The target is the bacterial large ribosomal subunit protein uL18.

Target sequence: MKNKKLLKKELRKKRIRSKIQGSDKKPRLSVYRSSKHIYAQVINDSKSETLVSVNDREVKDEKKRSKMEIALESGKIIAQKAIKQKIHEVVFDRNGNKYHGRVKALAEGAREGGLKF

Starting minibinder sequence: SEEDERLRRAIREVLARHRGELERLIARPDPTADETMKIKMRVDDEVEEVAKALDPEAARRMFIIAMEMHEELVREIKAAQ

Folding the sequences together gives this model.
Amino acid sequence: MKNKKLLKKELRKKRIRSKIQGSDKKPRLSVYRSSKHIYAQVINDSKSETLVSVNDREVKDEKKRSKMEIALESGKIIAQKAIKQKIHEVVFDRNGNKYHGRVKALAEGAREGGLKF
Amino acid sequence: SEEDERLRRAIREVLARHRGELERLIARPDPTADETMKIKMRVDDEVEEVAKALDPEAARRMFIIAMEMHEELVREIKAAQ
């Protein structure tokens, strides 16, 4: 006999399995975009654990950079963080955003920084 | 360093205001890192308000520290549950 809490948990697990998921061996690079900022995380979904992350506010303000340039550099930064933790290969998750603009720039920066996906 | 310790104290105050929400979220049956990221985005907005009076390099260092402290807090809460 299952109580309502256990049934609810099973339904959520089914819904989660239909999404892009990362693992211990191939974590998920997830990108979040607002009007002003872009963020990214490398996630081990099997443990619900953020392994590394980046906020575009971490980009050094040495010259006035465009949002696209900042997104590219953010991608390089999260790749560097991931590689320091021996993560070289990920599954890319654009969270419904088009592969375009800042999302694309971040992904290209992550590839330039050494991440494979 | 002493400057980093002052920054950490300010960030700790911001995180304390969000700890209860993080605890409730992480206690759910199937929490995700995506959901905790939404809280982190709000934390960063509050840190930005604190950082407005700092020079750009100090502000950037503060955001890096805030990210580290947020991740540590999430791990602490998960370990306690």

Every structure and outcome here comes from prediction, and none from measurement.

The first mutant has glutamine in place of Arg60 and arginine in place of Lys78. The binder's Arg60 lies against target Glu58 and Lys60, while Lys78 hydrogen-bonds to the target's Ser48 backbone. The prediction is about level, so the starting design remains the running best. Gln60 removes a like-charge pairing and bonds to the Glu58 backbone, but Arg78 only grazes Ser48, and binder Ile64 leaves Glu58. Gains and losses may cancel.

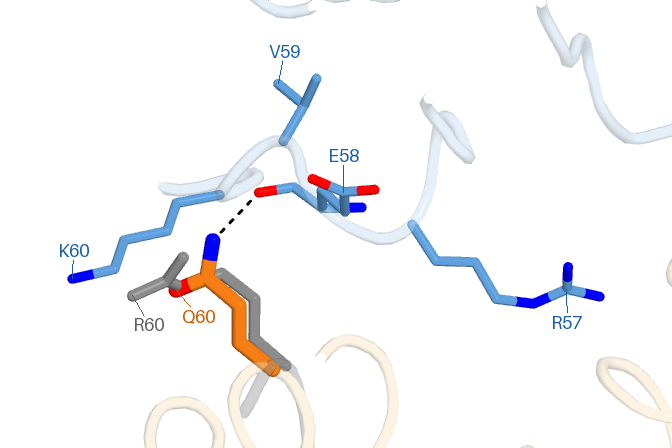
Glutamine (orange) in place of binder Arg60 (gray), with target Arg57, Glu58, Val59 and Lys60 (blue). Here and below, any dashes link polar atoms that lie close in one sampled model; the text goes by what most predictions agree on, which may be fewer bonds.

Next comes lysine in place of Phe63, whose ring rests on target Arg57 from the binder's third helix. This mutant is less likely to bind, by the model. It has no reliable pose, but repulsion between lysine and Arg57 is a plausible cause.

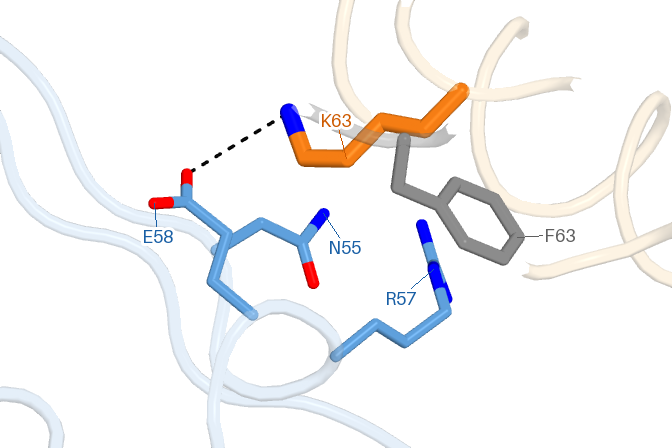
Lysine in place of Phe63, near target Asn55, Arg57 and Glu58.

Asp34, in the binder's second helix, forms a salt bridge with target Arg28 and a hydrogen bond with target Tyr32. With asparagine in its place, the design comes out behind in the prediction. The similarly sized amide keeps the Tyr32 contacts but loses the bridge, suggesting that the charge itself matters.

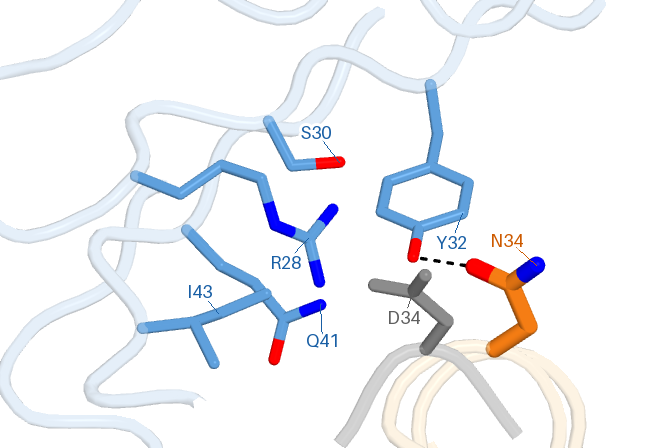
Asparagine in place of Asp34, with target Arg28, Ser30 and Tyr32.

Asparagine in place of Lys40 is paired with alanine in place of Lys78. The first lysine brushes target Ser53, and the second bonds to the target's Ser48 backbone. By the model, binding becomes far less likely. No dependable pose emerges, and although alanine cannot make that side-chain bond, either replacement could be responsible.

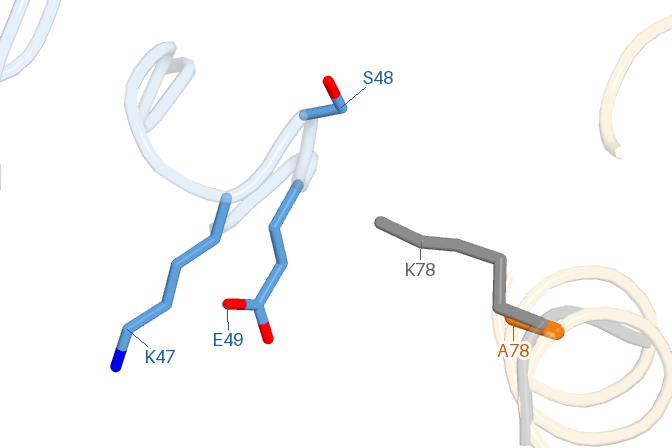
Alanine in place of Lys78, laid onto the earlier pose near target Lys47, Ser48 and Glu49.

Asparagine in place of the binder's Arg28 and lysine in place of its His70 alter two residues with no lasting target contact. The mutant comes out behind in the prediction. Neither new residue engages the target, yet the pose shifts: binder Thr32 reaches target Ile16 and Arg28, while the third helix loses packing on target Ser53 and Glu58. The contacts do not explain the shift.

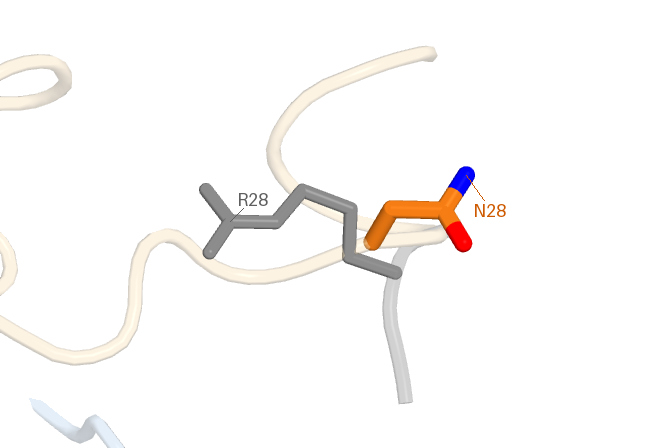
Asparagine in place of binder Arg28, with the old binder laid onto the new pose.

Phenylalanine in place of Asp34 and asparagine in place of Arg60 change the partners of target Arg28 and Glu58, respectively. The prediction puts this pair far behind, with no trustworthy pose. A bulky, uncharged ring probably suits the Arg28 site poorly, though its effect is not isolated.

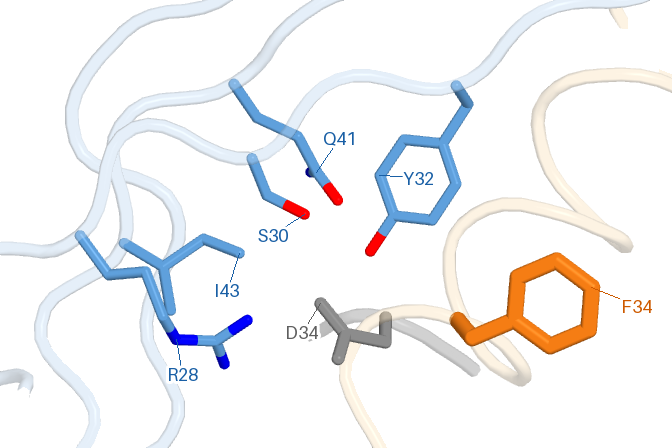
Phenylalanine in place of Asp34, among target Arg28, Tyr32 and Ile43.

The same two contacts are altered by asparagine in place of Asp34 and methionine in place of Arg60. This mutant is far less likely to bind, by the model, and its pose is uncertain. Asn34 alone costs less, so methionine, a poor hydrogen-bonding partner, may add to the penalty.

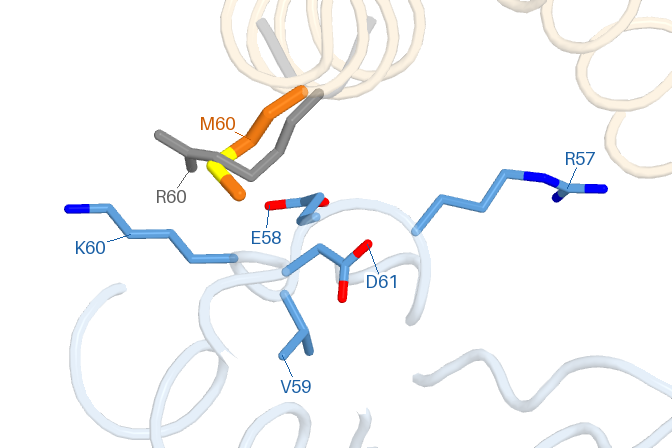
Methionine in place of Arg60, laid onto the earlier pose beside target Glu58 and Lys60.

Asparagine in place of Asp44 changes a second-helix residue that hydrogen-bonds to target Asn55. It comes out far ahead in the prediction and becomes the running best. Asn44 keeps the bond and also settles against target Tyr39. Elsewhere, the third helix gains contacts with target Thr50 and Val59 and gives up others with Ser53 and Glu58. A neutral amide is probably easier to bury beside the Tyr39 ring than a carboxylate, which holds water tightly.

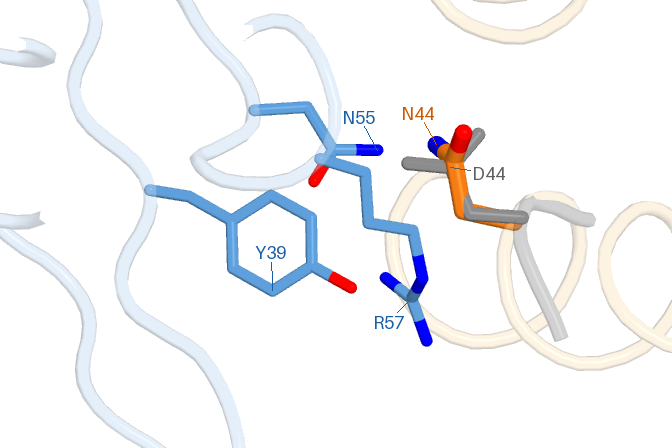
Asparagine in place of Asp44, with target Tyr39, Asn55 and Arg57.

Onto this design go tryptophan in place of Pro31 and proline in place of Ala33. The old residues make backbone hydrogen bonds to target Ser48 and Gln41, respectively, and Ala33 touches target Ile43. The mutant is more likely to bind, by the model, and both replacements are carried forward. Trp31 lies against Ser48, Pro33 covers target Ile43, Ser48 and Glu49, and binder Lys78 bonds to the target's Lys47 backbone. Broader packing or a stiffer start to the second helix may help, but neither replacement is tested alone.

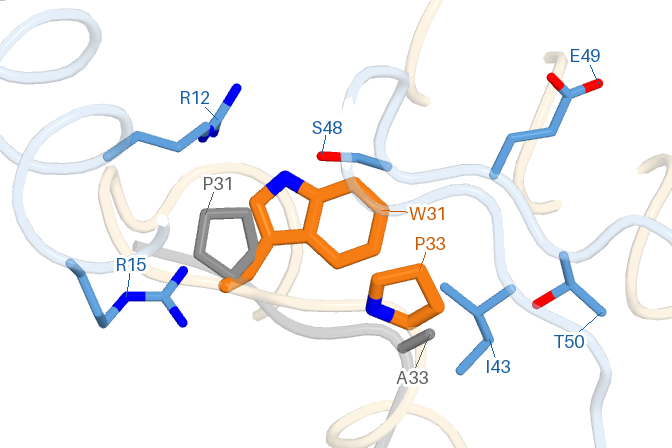
Tryptophan in place of Pro31 and proline in place of Ala33, with the old binder laid onto the new pose near target Ile43, Ser48 and Glu49.

The next mutant has tyrosine in place of both Asn44, which contacts target Tyr39 and Asn55, and Glu57, which skims target Lys60. It falls far behind in the prediction. Tyr44 touches both neighbors without the hydrogen bond, Tyr57 finds no steady partner, and binder Asp34 loses its bonds to target Ser30 and Tyr32. The larger residue at 44 may disturb the seating of the helix.

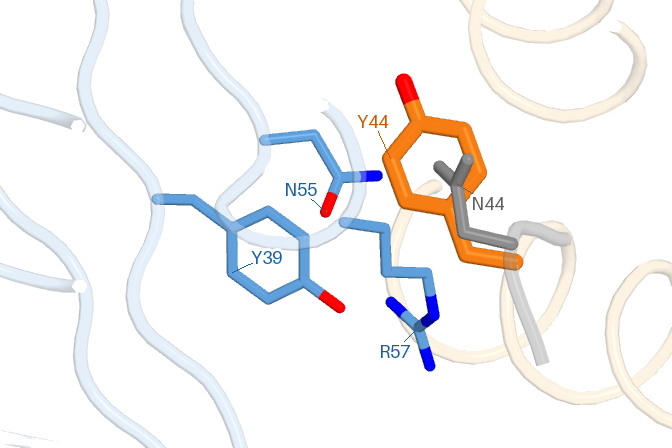
Tyrosine in place of Asn44, with target Tyr39, Asn55 and Arg57.

In the running best, Arg60 touches target Glu58 and Lys60 and bonds to the Glu58 backbone. Phenylalanine in its place makes binding less likely, by the model. The ring keeps the packing, and binder Glu57 gains a salt bridge to Lys60, but these apparently cannot make up for the missing hydrogen bond.

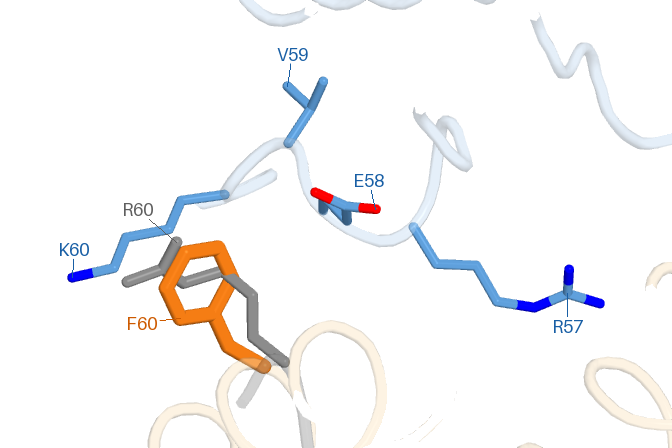
Phenylalanine in place of Arg60, beside target Glu58 and Lys60.

Histidine in place of Trp31, which leans on target Ser48, accompanies methionine in place of Asn44, the partner of target Tyr39 and Asn55. Together they come out far behind in the prediction. In a shifted pose, His31 makes a backbone bond to Ser48, Met44 scarcely reaches Tyr39, and binder Asp45 loses its salt bridge to target Arg57. Losing the amide's bond to Asn55 probably contributes.

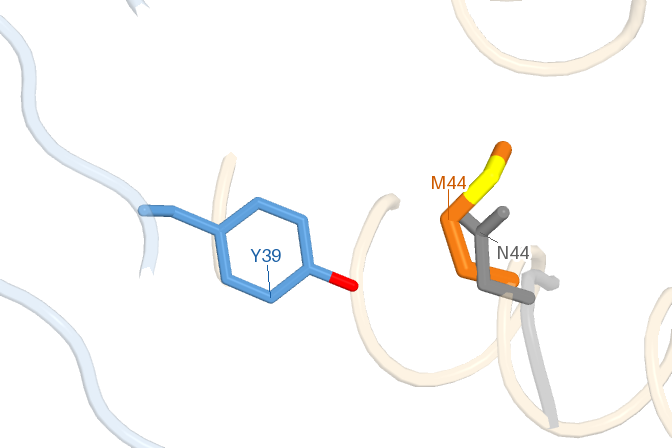
Methionine in place of Asn44 near target Tyr39, with the old binder laid onto the new pose.

The binder's Met67 spreads across the target's strand residues Tyr39, Ser53, Val54 and Asn55. With histidine in its place, the design is far less likely to bind, by the model. His67 makes only glancing contact with target Ser53 and Glu58. A rigid, polar ring seems unable to follow this surface as flexible methionine does.

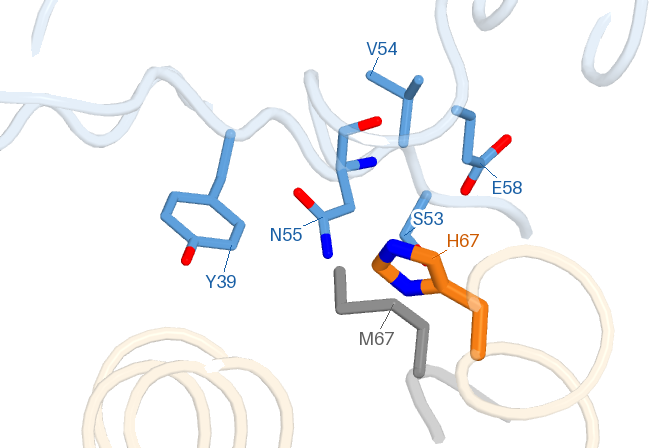
Histidine in place of Met67, with target Tyr39, Ser53, Val54 and Asn55.

Glutamate in place of Asp30 lengthens a binder loop residue that holds target Arg15 through a salt bridge and a backbone bond. The prediction is essentially unchanged, and the running best stays. Glu30 merely brushes target Arg12, so the Arg15 contact appears dispensable.

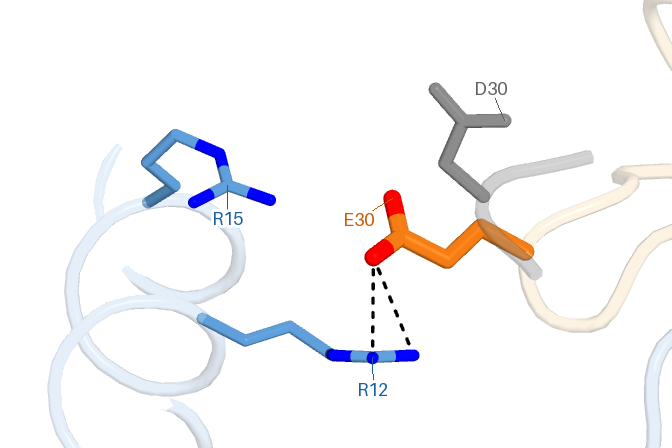
Glutamate in place of Asp30, near target Arg12 and Arg15.

Another mutant combines tyrosine in place of Glu57, at the edge of target Lys60, with leucine in place of Met67, which spans the target's strands. It comes out far behind in the prediction. Tyr57 makes no lasting contact, and Leu67 keeps target Ser53 and Val54 but misses Tyr39 and Asn55. Leucine's shorter reach could explain this, although Tyr57 may share the blame.

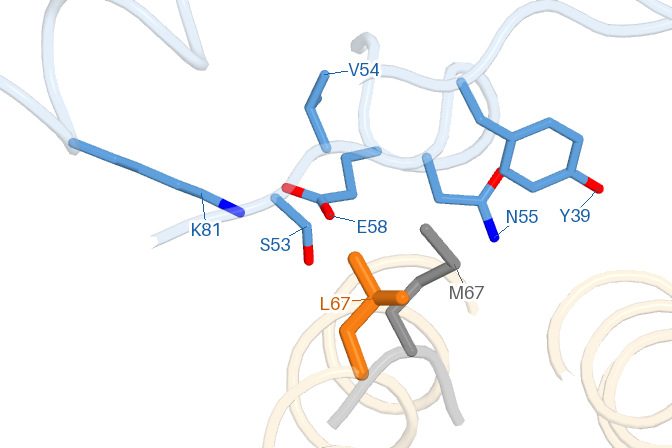
Leucine in place of Met67, with target Tyr39, Ser53, Val54 and Asn55.

Glycine in place of Asn44 and lysine in place of Arg60 alter the residues bonded to target Asn55 and the Glu58 backbone. By the model, this mutant is far less likely to bind. Glycine has no steady contact, the new lysine only skims the target from Arg57 to Asp61, and binder Asp34 loses its bond to target Tyr32. The lost hydrogen bonds may all contribute.

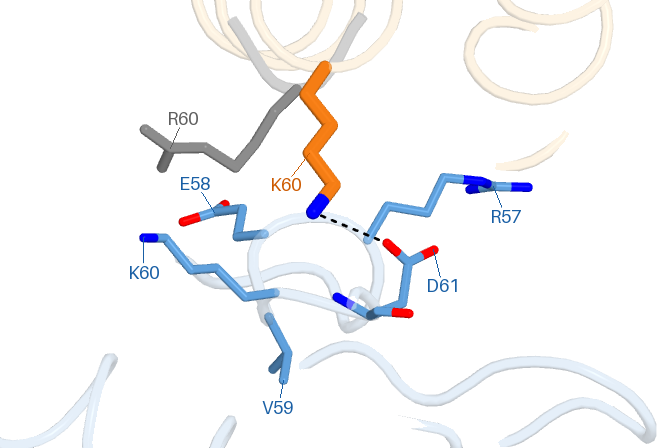
Lysine in place of binder Arg60, beside target Arg57 through Asp61.

Glutamate in place of Pro33 comes with arginine in place of Asn44. Pro33 sits on target Ile43, Ser48 and Glu49, and Asn44 on target Tyr39 and Asn55. The mutant lands far behind in the prediction and cannot be placed with confidence. Both replacements put charge into packed sites, which may be costly.

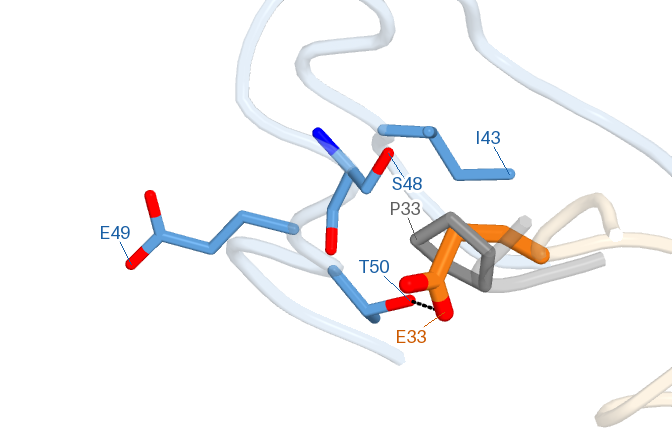
Glutamate in place of Pro33, near target Ile43, Ser48 and Glu49.

Glutamate in place of Asp34 is combined with valine in place of Ile64. Asp34 now engages target Arg28, Ser30 and Tyr32, while Ile64 touches target Glu58. Binding is less likely, by the model. Val64 keeps its contact, and Glu34 keeps the salt bridge but loses the hydrogen bonds to Ser30 and Tyr32. Length therefore seems to matter at 34, though a cost from valine is not excluded.

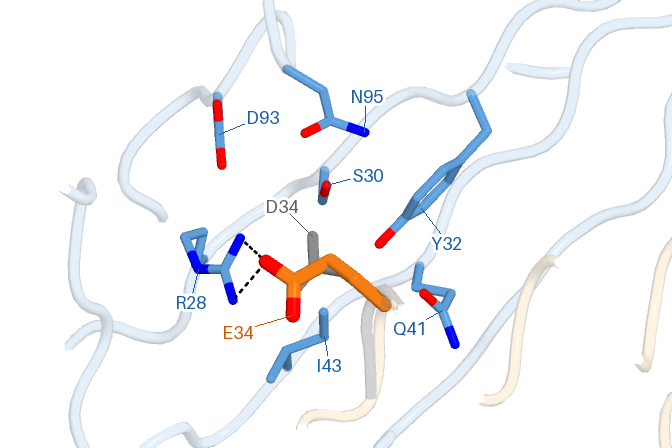
Glutamate in place of Asp34, with target Arg28, Ser30, Tyr32 and Asp93.

Tyrosine in place of Lys40, now bonded to target Gln41, joins alanine in place of Phe63, which rests on target Arg57. The mutant comes out ahead in the prediction and becomes the running best. Tyr40 lies against target Tyr39 and bonds to target Asn55, while Ala63 still touches Arg57. Binder Asn44 gains hydrogen bonds to Tyr39 and Arg57, and binder Glu48 gains one to target His37, although Glu48 and binder Asp45 lose their salt bridges to Arg57. The richer network around Tyr39 may outweigh those losses, but the credit cannot be divided between the replacements.

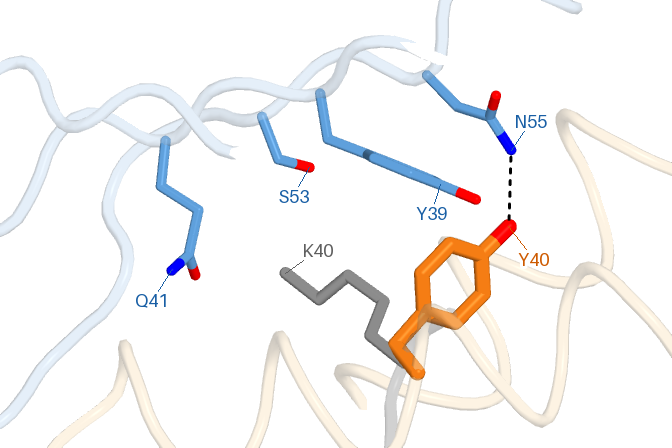
Tyrosine in place of Lys40, with target Tyr39, Gln41, Ser53 and Asn55.

This mutant is the overall best, carrying Trp31, Pro33, Tyr40, Asn44 and Ala63. It comes out far ahead of the start in the prediction, and its interface is modelled with confidence.

Final sequence: SEEDERLRRAIREVLARHRGELERLIARPDWTPDETMKIYMRVNDEVEEVAKALDPEAARRMAIIAMEMHEELVREIKAAQ

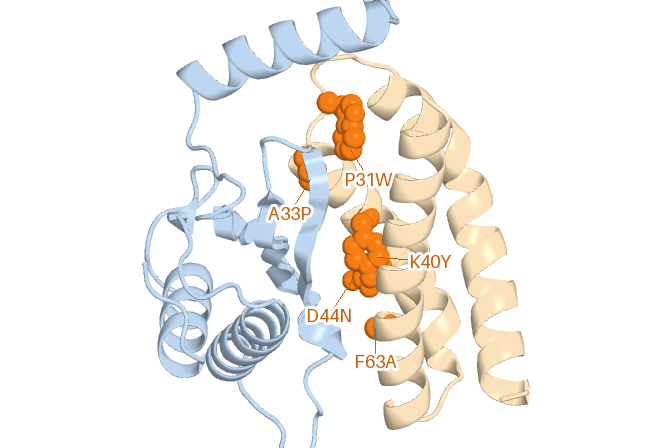
The final complex, with the target in pale blue, the binder in pale orange and the side chains that differ from the start as orange spheres.

The predictions favor a binder whose second and third helices cover the target's strands with close packing and well-placed polar groups. The clearest preferences are a compact, neutral amide at binder position 44, beside target Tyr39 and Asn55; a short acid at 34, for target Arg28, Ser30 and Tyr32; and a flexible, nonpolar methionine at 67, over target Ser53 to Asn55. Binder position 60 appears to want a hydrogen-bond donor for the target's Glu58 backbone. Trp31 with Pro33, and Tyr40 with Ala63, are favored as pairs. The binder's Met37 and Met41 also cover target Tyr32 and Tyr39, though neither is varied.

The predictions disfavor neutralizing binder position 34, or placing lysine at 63, phenylalanine at 60 or histidine at 67. They also argue against giving up Asn44: every mutant with tyrosine, methionine, glycine or arginine there falls far behind, although each carries a second replacement.